# Design review of an antibody Fv against a cytochrome c oxidase copper chaperone

A lysine on a loop, just ahead of a proline and a pair of adjacent cysteines, marks this site on the cytochrome c oxidase copper chaperone from Agaricomycetes. All structures and binding outcomes described here are computed, and none is measured.

Target sequence: MFASISSWWGGSTPAAPEKPYDPTDPKQNPLNPKGLKPCCACPETKSARDDCFLKANPGEADEKCKELVQKHIACMRGYGFKI

Starting Fv: VH: EVQLVESGGGLVQPGGSLRLSCAASGFTFSSYSMNWVRQAPGKGLEWVGEIYSKAFGYTTHYAESVKGRFTISRDDSKNSLYLQMNSLKTEDTAVYYCARLDNDDVIPTEENASENPWGQGTTVTVSS VL: DIVMTQTPLSLSVTPGQPASISCKSSQSVLNNKGTNYLNWVLQKPGQSPQRLIYEASKRSSGVPDRFSGSGSGTDFTLKISRVEAEDVGVYYCMQILTDTTFGQGTKLEIK

In silico complex, binder last:
Amino acid sequence: MFASISSWWGGSTPAAPEKPYDPTDPKQNPLNPKGLKPCCACPETKSARDDCFLKANPGEADEKCKELVQKHIACMRGYGFKI
Amino acid sequence: EVQLVESGGGLVQPGGSLRLSCAASGFTFSSYSMNWVRQAPGKGLEWVGEIYSKAFGYTTHYAESVKGRFTISRDDSKNSLYLQMNSLKTEDTAVYYCARLDNDDVIPTEENASENPWGQGTTVTVSS
Amino acid sequence: DIVMTQTPLSLSVTPGQPASISCKSSQSVLNNKGTNYLNWVLQKPGQSPQRLIYEASKRSSGVPDRFSGSGSGTDFTLKISRVEAEDVGVYYCMQILTDTTFGQGTKLEIK
């Protein structure tokens, strides 16, 4: 007597759906009242970070530019982006 | 080198469904917002929608003309962008492009991050 | 949505002569830090679009210096100092400050 093996084998338990969070919706994110897109909220720190990466020699950017990366992340967090 | 390649276009009747795919290569796909843009025959460009990167919660935004009918998704493990189109109308007939329209990457970018690549397009025809 | 309006919609130019395309937005495309989120793209015949100008005035890599962008806020201009045969196609302005919108396009032809 062979019990058939169910084609159903447990995948991971589905996580409860994360509640949607739209950081560009001022009702959901009061730190971004103008609804700025991620591209556009912190142009000065983004430009500084990107310029540093463009000028760095291959393999040097992570160390050379790390303060600028952190400065950009801090600016983005100031607008309520959860990064 | 940076490439985007769309697929999945075809002929479909009004009210039907179709799923488009976009395969990305040559850049860190998971770090960028991705967009769908369409062009009806003989017409200009029309933005369809956008999906943000994981860093921004995969948030989606849609043009009013497709809201509720189209769903954008992505699979970063496959470097792939998707467009699920439901309740298709003849007005949805167009060439559909996937595109990277801006550099909103929080993760440090490679030298070619200033490019905004577009795919070659895939044609969707909605007719009776 | 921010409406983008281009003029002219069609332009016929003798090779070697300048061309100018206007783009006006219904709302400012300046962010709160003074950056204009206005791009110009070119779609050559039979090709997909490609970006020429970003942030109103910055040329993308590989774009010849005969292309220049200018303007701020709601009024923008793309200029080609000397039109060449390879410049034919449809030019679109687009804004990315909010959900992206495109102008109607300006078709450039050689006469």

Numbering is sequential along each chain and follows no antibody scheme. Binder residues are labelled heavy or light, and all others belong to the target.

In the starting model, that lysine, target K37, forms salt bridges with heavy E50 and heavy D102. CDR-H2 reaches from target D22 to a hydrophobic patch around F81, CDR-H3 meets the helix bearing K46, R49 and F53, and CDR-L1 lies by C40 and P43. Each variant is compared with the parent sequence, the best design up to that point.

1. With heavy V to L at position 106 and light Y to K at position 37, the Fv is predicted to bind worse. In the parent, heavy V106 in CDR-H3 touches I73 and hydrogen bonds through its backbone to R49, while light Y37 in CDR-L1 rests against C40. The variant has no reliable modelled placement, so contacts cannot explain the result.

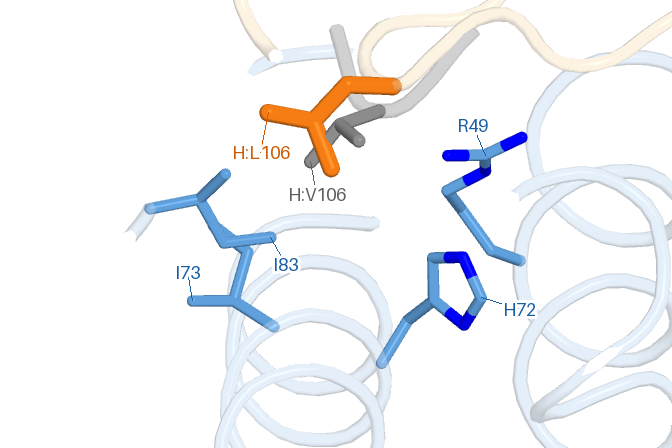
Heavy V to L at position 106 is shown with target R49, H72, I73 and I83, the old side chain in gray, the new one in orange and target residues in blue. These views use one predicted model apiece and draw its polar contacts as dashes; the text follows the consensus of the predictions, so the two can differ.

2. Heavy P to S at position 108, together with light Y to F at position 37, is predicted to impair binding. Light F37 keeps the contact with C40, but heavy S108 gives up the proline's contact with F53, and the backbone of heavy N103 loses its hydrogen bond to K46. A small polar side chain may cover F53 poorly, though the missing tyrosine hydroxyl could also matter.

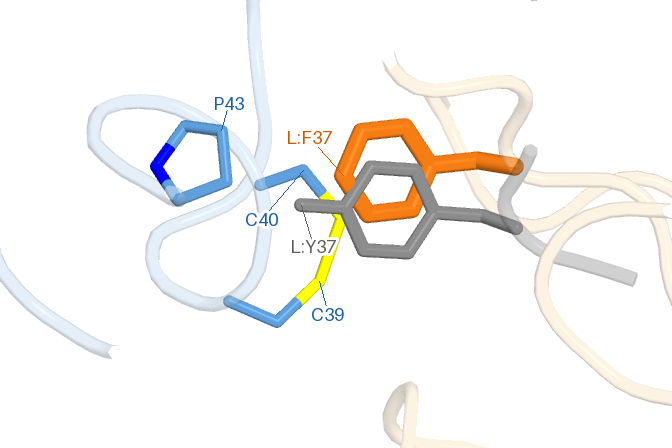
Light Y to F at position 37 is shown with target C39, C40 and P43.

3. A variant carrying heavy Y to R at position 52, heavy D to S at position 104 and light Y to T at position 37 is expected to be a weaker binder. In the parent, heavy Y52 lies against T24 and P38, heavy D104 against P38 and C39, and light Y37 against C40. The new complex is too uncertain to show what replaces these contacts.

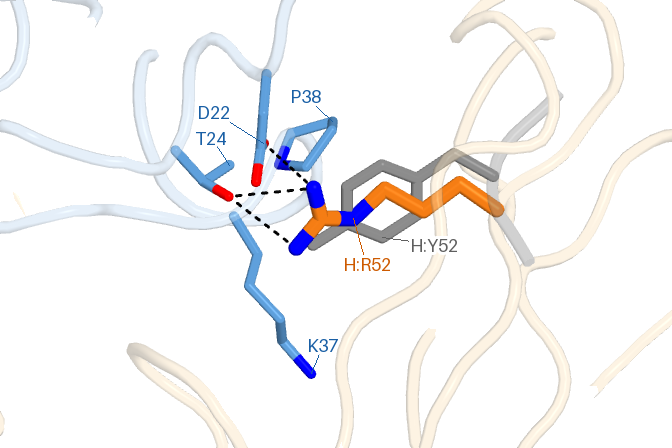
Heavy Y to R at position 52 appears beside target D22, T24, K37 and P38.

4. Heavy Y to R at position 52, paired with heavy D to E at position 102, is predicted to improve binding. The CDR-H2 arginine preserves the tyrosine's contacts with T24 and P38, adding a salt bridge to D22 and a hydrogen bond to T24. Heavy E102 still pairs with K37 and touches C39. K37 loses its salt bridge to heavy E50 but gains hydrogen bonds to light L97 and light T100, while heavy H61 lets go of T24. Matching the charge of D22 plausibly helps, although the same arginine does not rescue variant 3. Both substitutions enter the parent sequence.

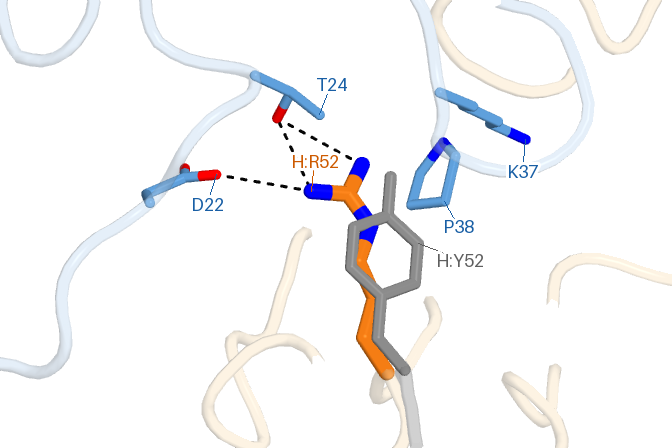
Target D22, T24, K37 and P38 are drawn with heavy Y to R at position 52.

5. Combining heavy E to D at position 50, R to V at position 52 and N to Y at position 103 is predicted to impair binding greatly. Heavy D50 forms a salt bridge with K37, and heavy Y103 trades a backbone bond to K46 for packing there and hydrogen bonds to target R49 and D50. Heavy V52, however, reaches only P38. Losing the arginine's hold on D22 and T24 may outweigh the gains.

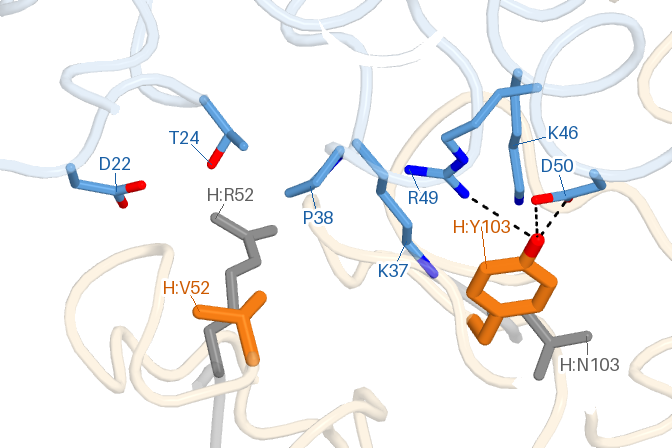
Heavy R to V at position 52 and N to Y at position 103 are shown with target D22, T24, P38, K46, R49 and D50.

6. Heavy I to D at position 107 and light L to W at position 97 yield an Fv expected to be a much weaker binder. Heavy I107 only grazes R49 in the parent, whereas light L97 in CDR-L3 sits against L36 and shares a backbone hydrogen bond with K37. Tryptophan might crowd that loop, but without a dependable model of the complex this remains a guess.

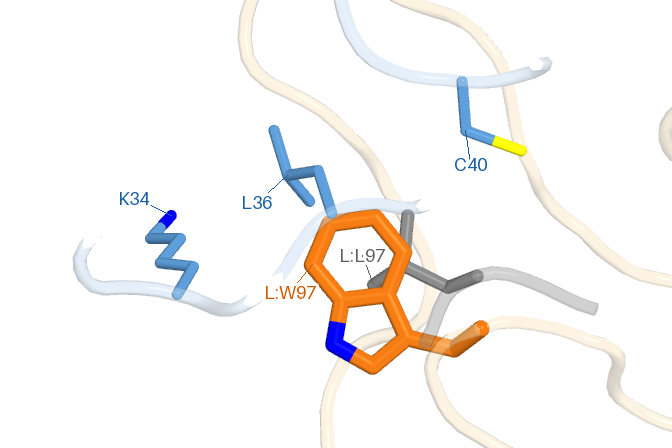
Light L to W at position 97 is shown near target K34, L36 and C40, with the variant laid onto the parent's pose.

7. The variant with heavy N to Y at position 103 and light T to Y at position 98 is predicted to bind worse. Heavy Y103 leans on K46 without the former backbone hydrogen bond. Light position 98, previously in faint contact, now bonds to K37 through its backbone, as does light I96, but light T100 releases K37 and light N32 leaves Y79. Both variants with heavy Y103 lose the K46 bond, which may be part of the cost.

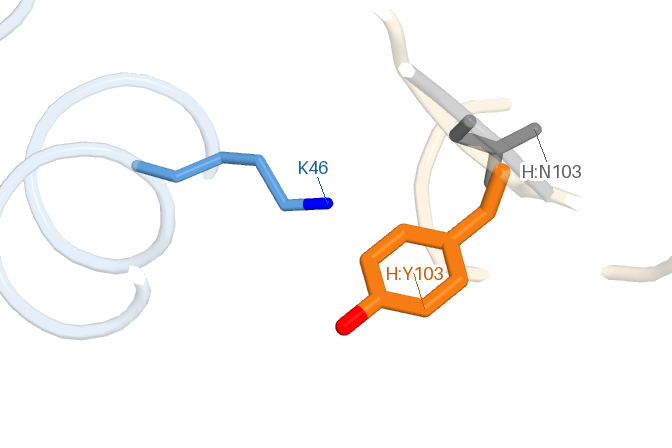
Heavy N to Y at position 103 appears beside target K46.

8. A weaker binder is expected from heavy V to Y at position 106 with light T to L at position 98. Heavy V106 contacts I83 in this parent and bonds through its backbone to R49, while the tyrosine makes no lasting contact. Around K37, backbone bonds from light L98 and light I96 replace the bonds from light L97 and light T100. The aromatic ring may be too large for the space the valine occupies.

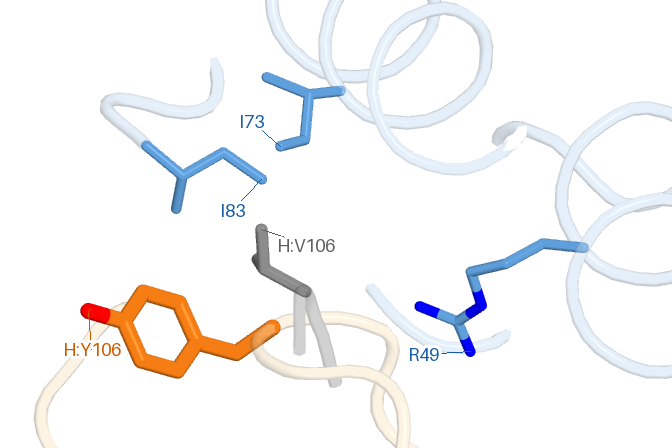
Heavy V to Y at position 106 is shown with target R49, I73 and I83.

9. With heavy V to I at position 106, heavy P to Y at position 108 and light T to W at position 35, the Fv is predicted to bind far better. Heavy I106 keeps the backbone bond to R49 and extends from I83 to I73 and M76. Heavy Y108 covers D50 as well as the R49 and F53 that proline touches, and light W35 in CDR-L1 spreads from P43 to E44. Light T98 also settles against G35, while light N32 leaves Y79. Each larger side chain probably buries more surface while preserving existing contacts, though their separate shares are unknown. All three are carried into the parent sequence.

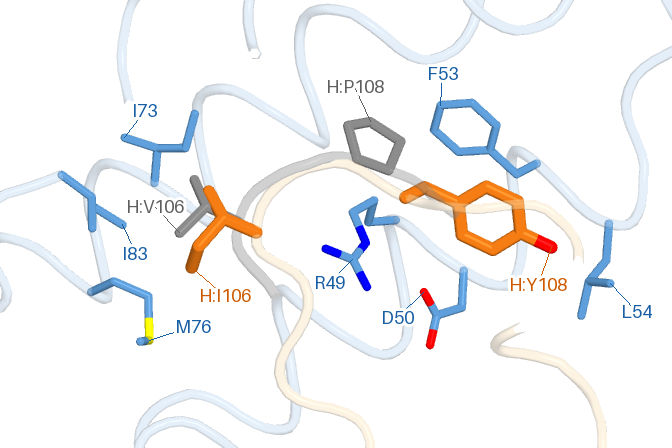
Heavy V to I at position 106 and P to Y at position 108 are shown with target R49, D50, F53, I73, M76 and I83.

10. Heavy E to Y at position 102 plus light L to W at position 97 is predicted to impair binding severely. The substitutions remove the carboxylate that pairs with K37 and enlarge the residue beside L36. Either could be costly, but the model cannot place this variant with confidence. Light W97 is shared with variant 6, which makes it suspect without isolating its effect.

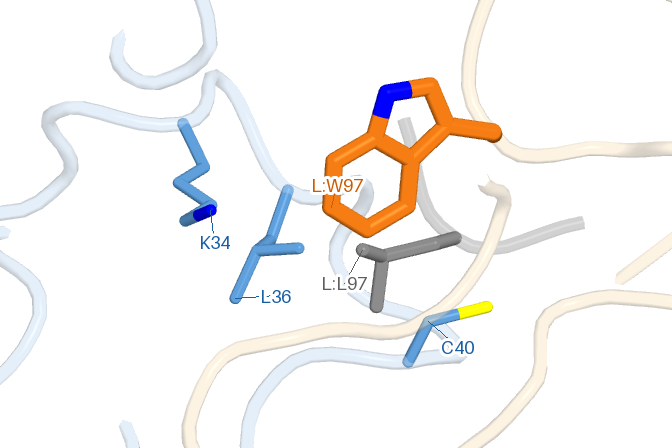
Light L to W at position 97 appears with target K34, L36 and C40.

11. An Fv bearing heavy G to D at position 57, E to P at position 102 and Y to S at position 108 is expected to be a far weaker binder. Heavy D57 makes firmer contact with P20, but heavy P102 offers K37 a backbone hydrogen bond in place of a salt bridge, and heavy S108 leaves R49, D50 and F53. Neighbouring CDR-H3 contacts with K46, C39 and I73 also disappear, suggesting that much of the loop loosens.

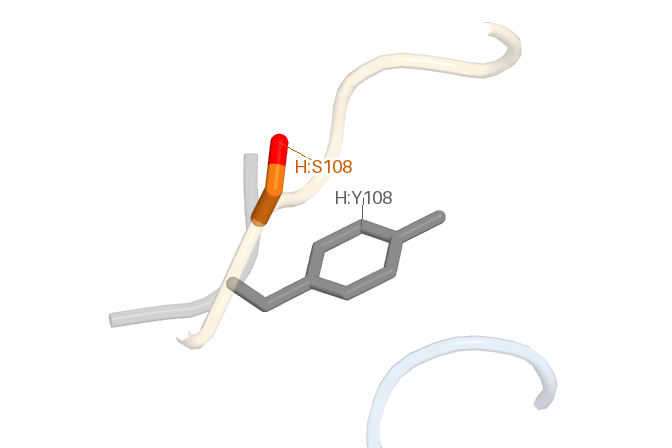
Heavy Y to S at position 108 is shown with the parent laid onto the variant's pose and no target residue near enough to draw.

12. Heavy F to L at position 56 and light I to E at position 96 give a variant predicted to bind much worse. Heavy F56 in CDR-H2 spans P38, M76, F81 and I83, whereas leucine retains only P38 and F81. Light E96 merely brushes C40, where isoleucine fits closely. Heavy I106 also loses I73 and M76, and light K33 loses P43. Thinner hydrophobic coverage and a charge lacking a target partner are both plausible causes.

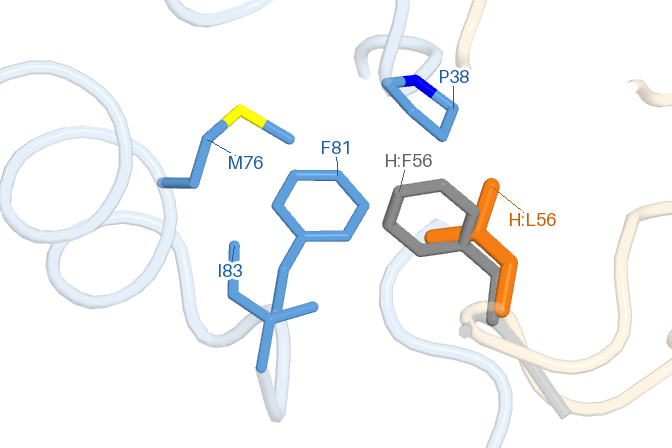
Target P38, M76, F81 and I83 are drawn with heavy F to L at position 56.

13. Pairing heavy Y to E at position 108 with light L to F at position 97 is predicted to impair binding sharply. Heavy E108 gains a salt bridge to K46 and a backbone bond to target D50, but leaves R49 and F53 and sits close to that aspartate's like charge. Light F97 keeps L36 without the backbone bond to K37. The Fv shifts, bringing heavy D105 to H72 and heavy I107 to R49 and F53, while heavy E102 loses its salt bridge. The new arrangement appears not to repay those losses.

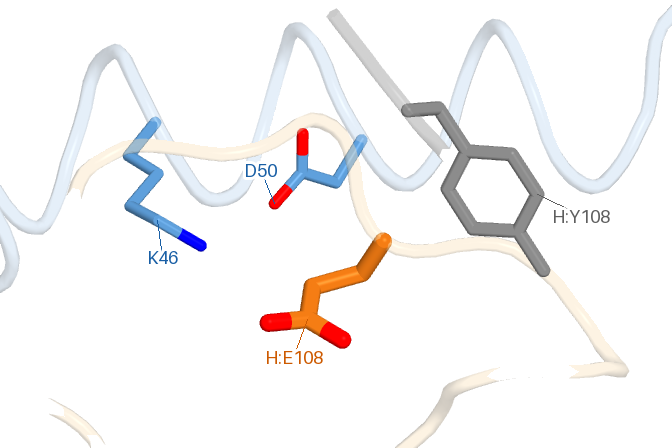
Heavy Y to E at position 108 is shown near target K46 and D50, with the parent laid onto the variant's pose.

14. A much weaker binder is expected from heavy D to P at position 104, Y to F at position 108 and A to V at position 113. Heavy P104 exchanges contact with P38 and C39 for a backbone bond to R49, heavy F108 loses D50, and heavy V113 newly reaches F53 and L54. R49 meanwhile loses its salt bridge to heavy D105 and its backbone partner at heavy I106. Proline may distort CDR-H3, so this result cannot establish the value of the tyrosine hydroxyl.

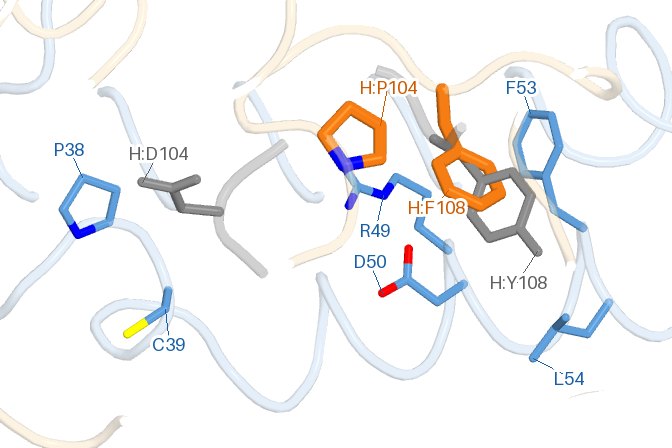
Heavy Y to F at position 108 and D to P at position 104 appear with target P38, C39, R49, D50 and F53.

15. With heavy K to N at position 54 and light T to S at position 98, the Fv is predicted to bind far worse. Neither residue at heavy position 54 holds a target contact. Light S98 loses the threonine's contact with G35, light L97 loses its backbone bond to K37, and heavy I106 leaves M76, although light Y37 gains a hydrogen bond to the C40 backbone. These modest changes do not fully explain so large an effect.

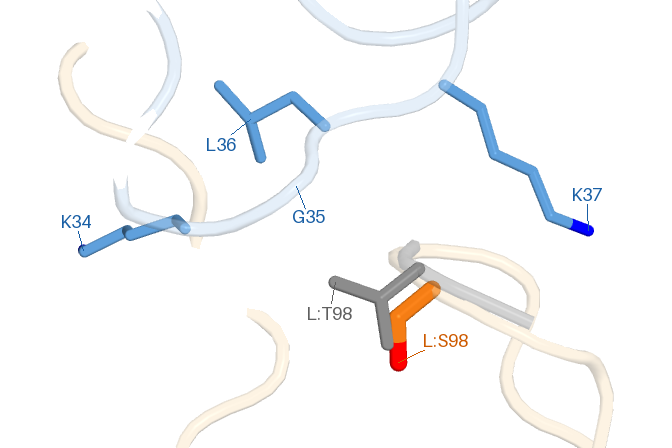
Light T to S at position 98 is shown with target K34, G35, L36 and K37.

16. Heavy F to E at position 56, combined with heavy D to W at position 105, is predicted to impair binding greatly. Heavy E56 touches only P38, and heavy W105 takes over the patch of P38, M76, F81 and I83. The tryptophan makes backbone bonds to R49 and H72 but cannot supply the aspartate's salt bridge to R49. Heavy R52 also loses its salt bridge to D22, and heavy N103 its bond to K46. Filling the patch from CDR-H3 seems a poor trade for these polar contacts.

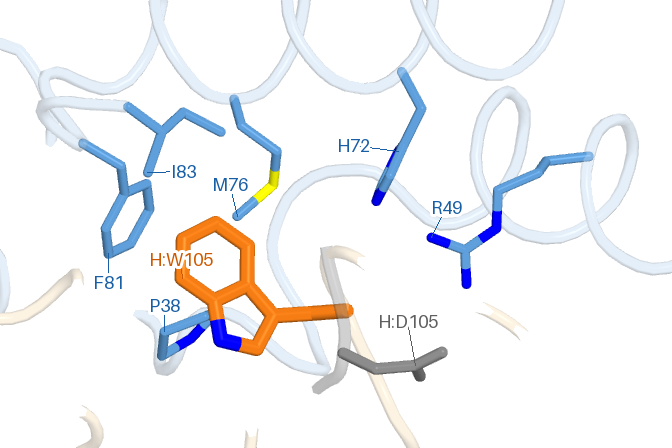
Heavy D to W at position 105 appears with target P38, R49, H72, M76, F81 and I83.

17. The variant with heavy N to D at position 112 and light Y to A at position 37 is expected to be a much weaker binder. Heavy N112 only skims R49 and D50, and aspartate makes no stable contact. Light A37 scarcely reaches C40. Although light N31 gains P43, heavy-chain contacts with M76, C39 and I73 are lost, so the tyrosine may help support the neighbouring loops.

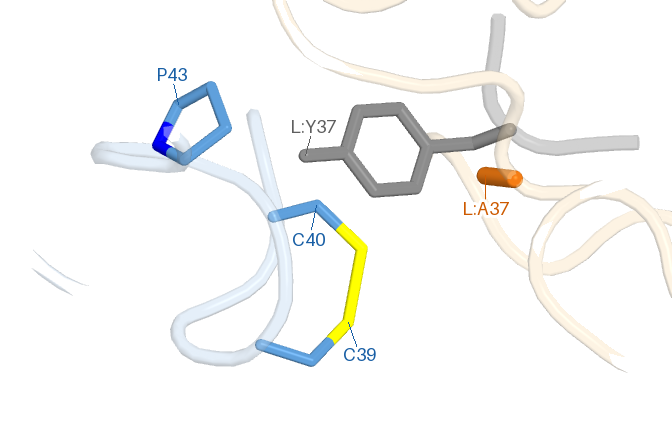
Light Y to A at position 37 is shown with target C39, C40 and P43.

The best design overall is variant 9, which is predicted to bind far better than the start and has a confidently modelled interface. It differs from the start by heavy R52, E102, I106 and Y108 and by light W35.

Final Fv: VH: EVQLVESGGGLVQPGGSLRLSCAASGFTFSSYSMNWVRQAPGKGLEWVGEIRSKAFGYTTHYAESVKGRFTISRDDSKNSLYLQMNSLKTEDTAVYYCARLENDDIIYTEENASENPWGQGTTVTVSS VL: DIVMTQTPLSLSVTPGQPASISCKSSQSVLNNKGWNYLNWVLQKPGQSPQRLIYEASKRSSGVPDRFSGSGSGTDFTLKISRVEAEDVGVYYCMQILTDTTFGQGTKLEIK

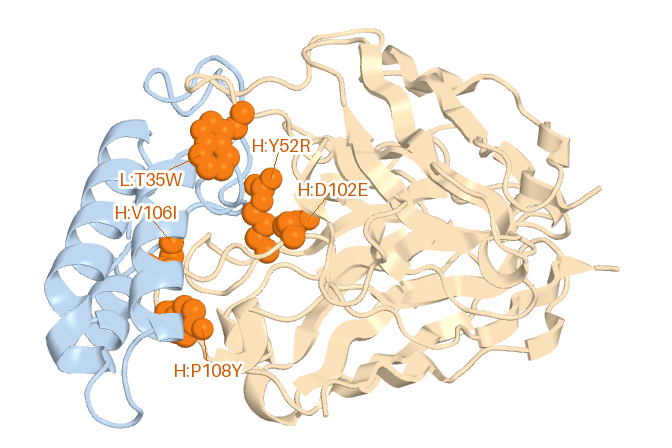
The whole final complex is shown with the target in pale blue, the binder in pale orange and side chains that differ from the start as orange spheres.

The predictions favor a binder that matches the site's charges: arginine at heavy 52 for D22 and T24, glutamate at heavy 102 for K37, and aspartate at heavy 105 for R49. They also favor broad hydrophobic coverage, with phenylalanine at heavy 56 and isoleucine at heavy 106 sharing the surface formed by I73, M76, F81 and I83. Tyrosine at heavy 108 suits the helix face from R49 to F53, and tryptophan at light 35 suits P43 and E44. Along the target loop from G35 to C40, the preferred residues are light Y37, I96, L97 and T98.

The predictions disfavor aromatic residues at heavy 103, heavy 106 and light 97, smaller or acidic residues at heavy 56 and heavy 108, proline at heavy 102 or heavy 104, a negative charge at light 96, and replacement of light Y37. Every substitution comes with at least one other, so each preference is an inference. Overall, the models favor added contact that leaves the salt bridges and backbone hydrogen bonds around K37, K46 and R49 in place.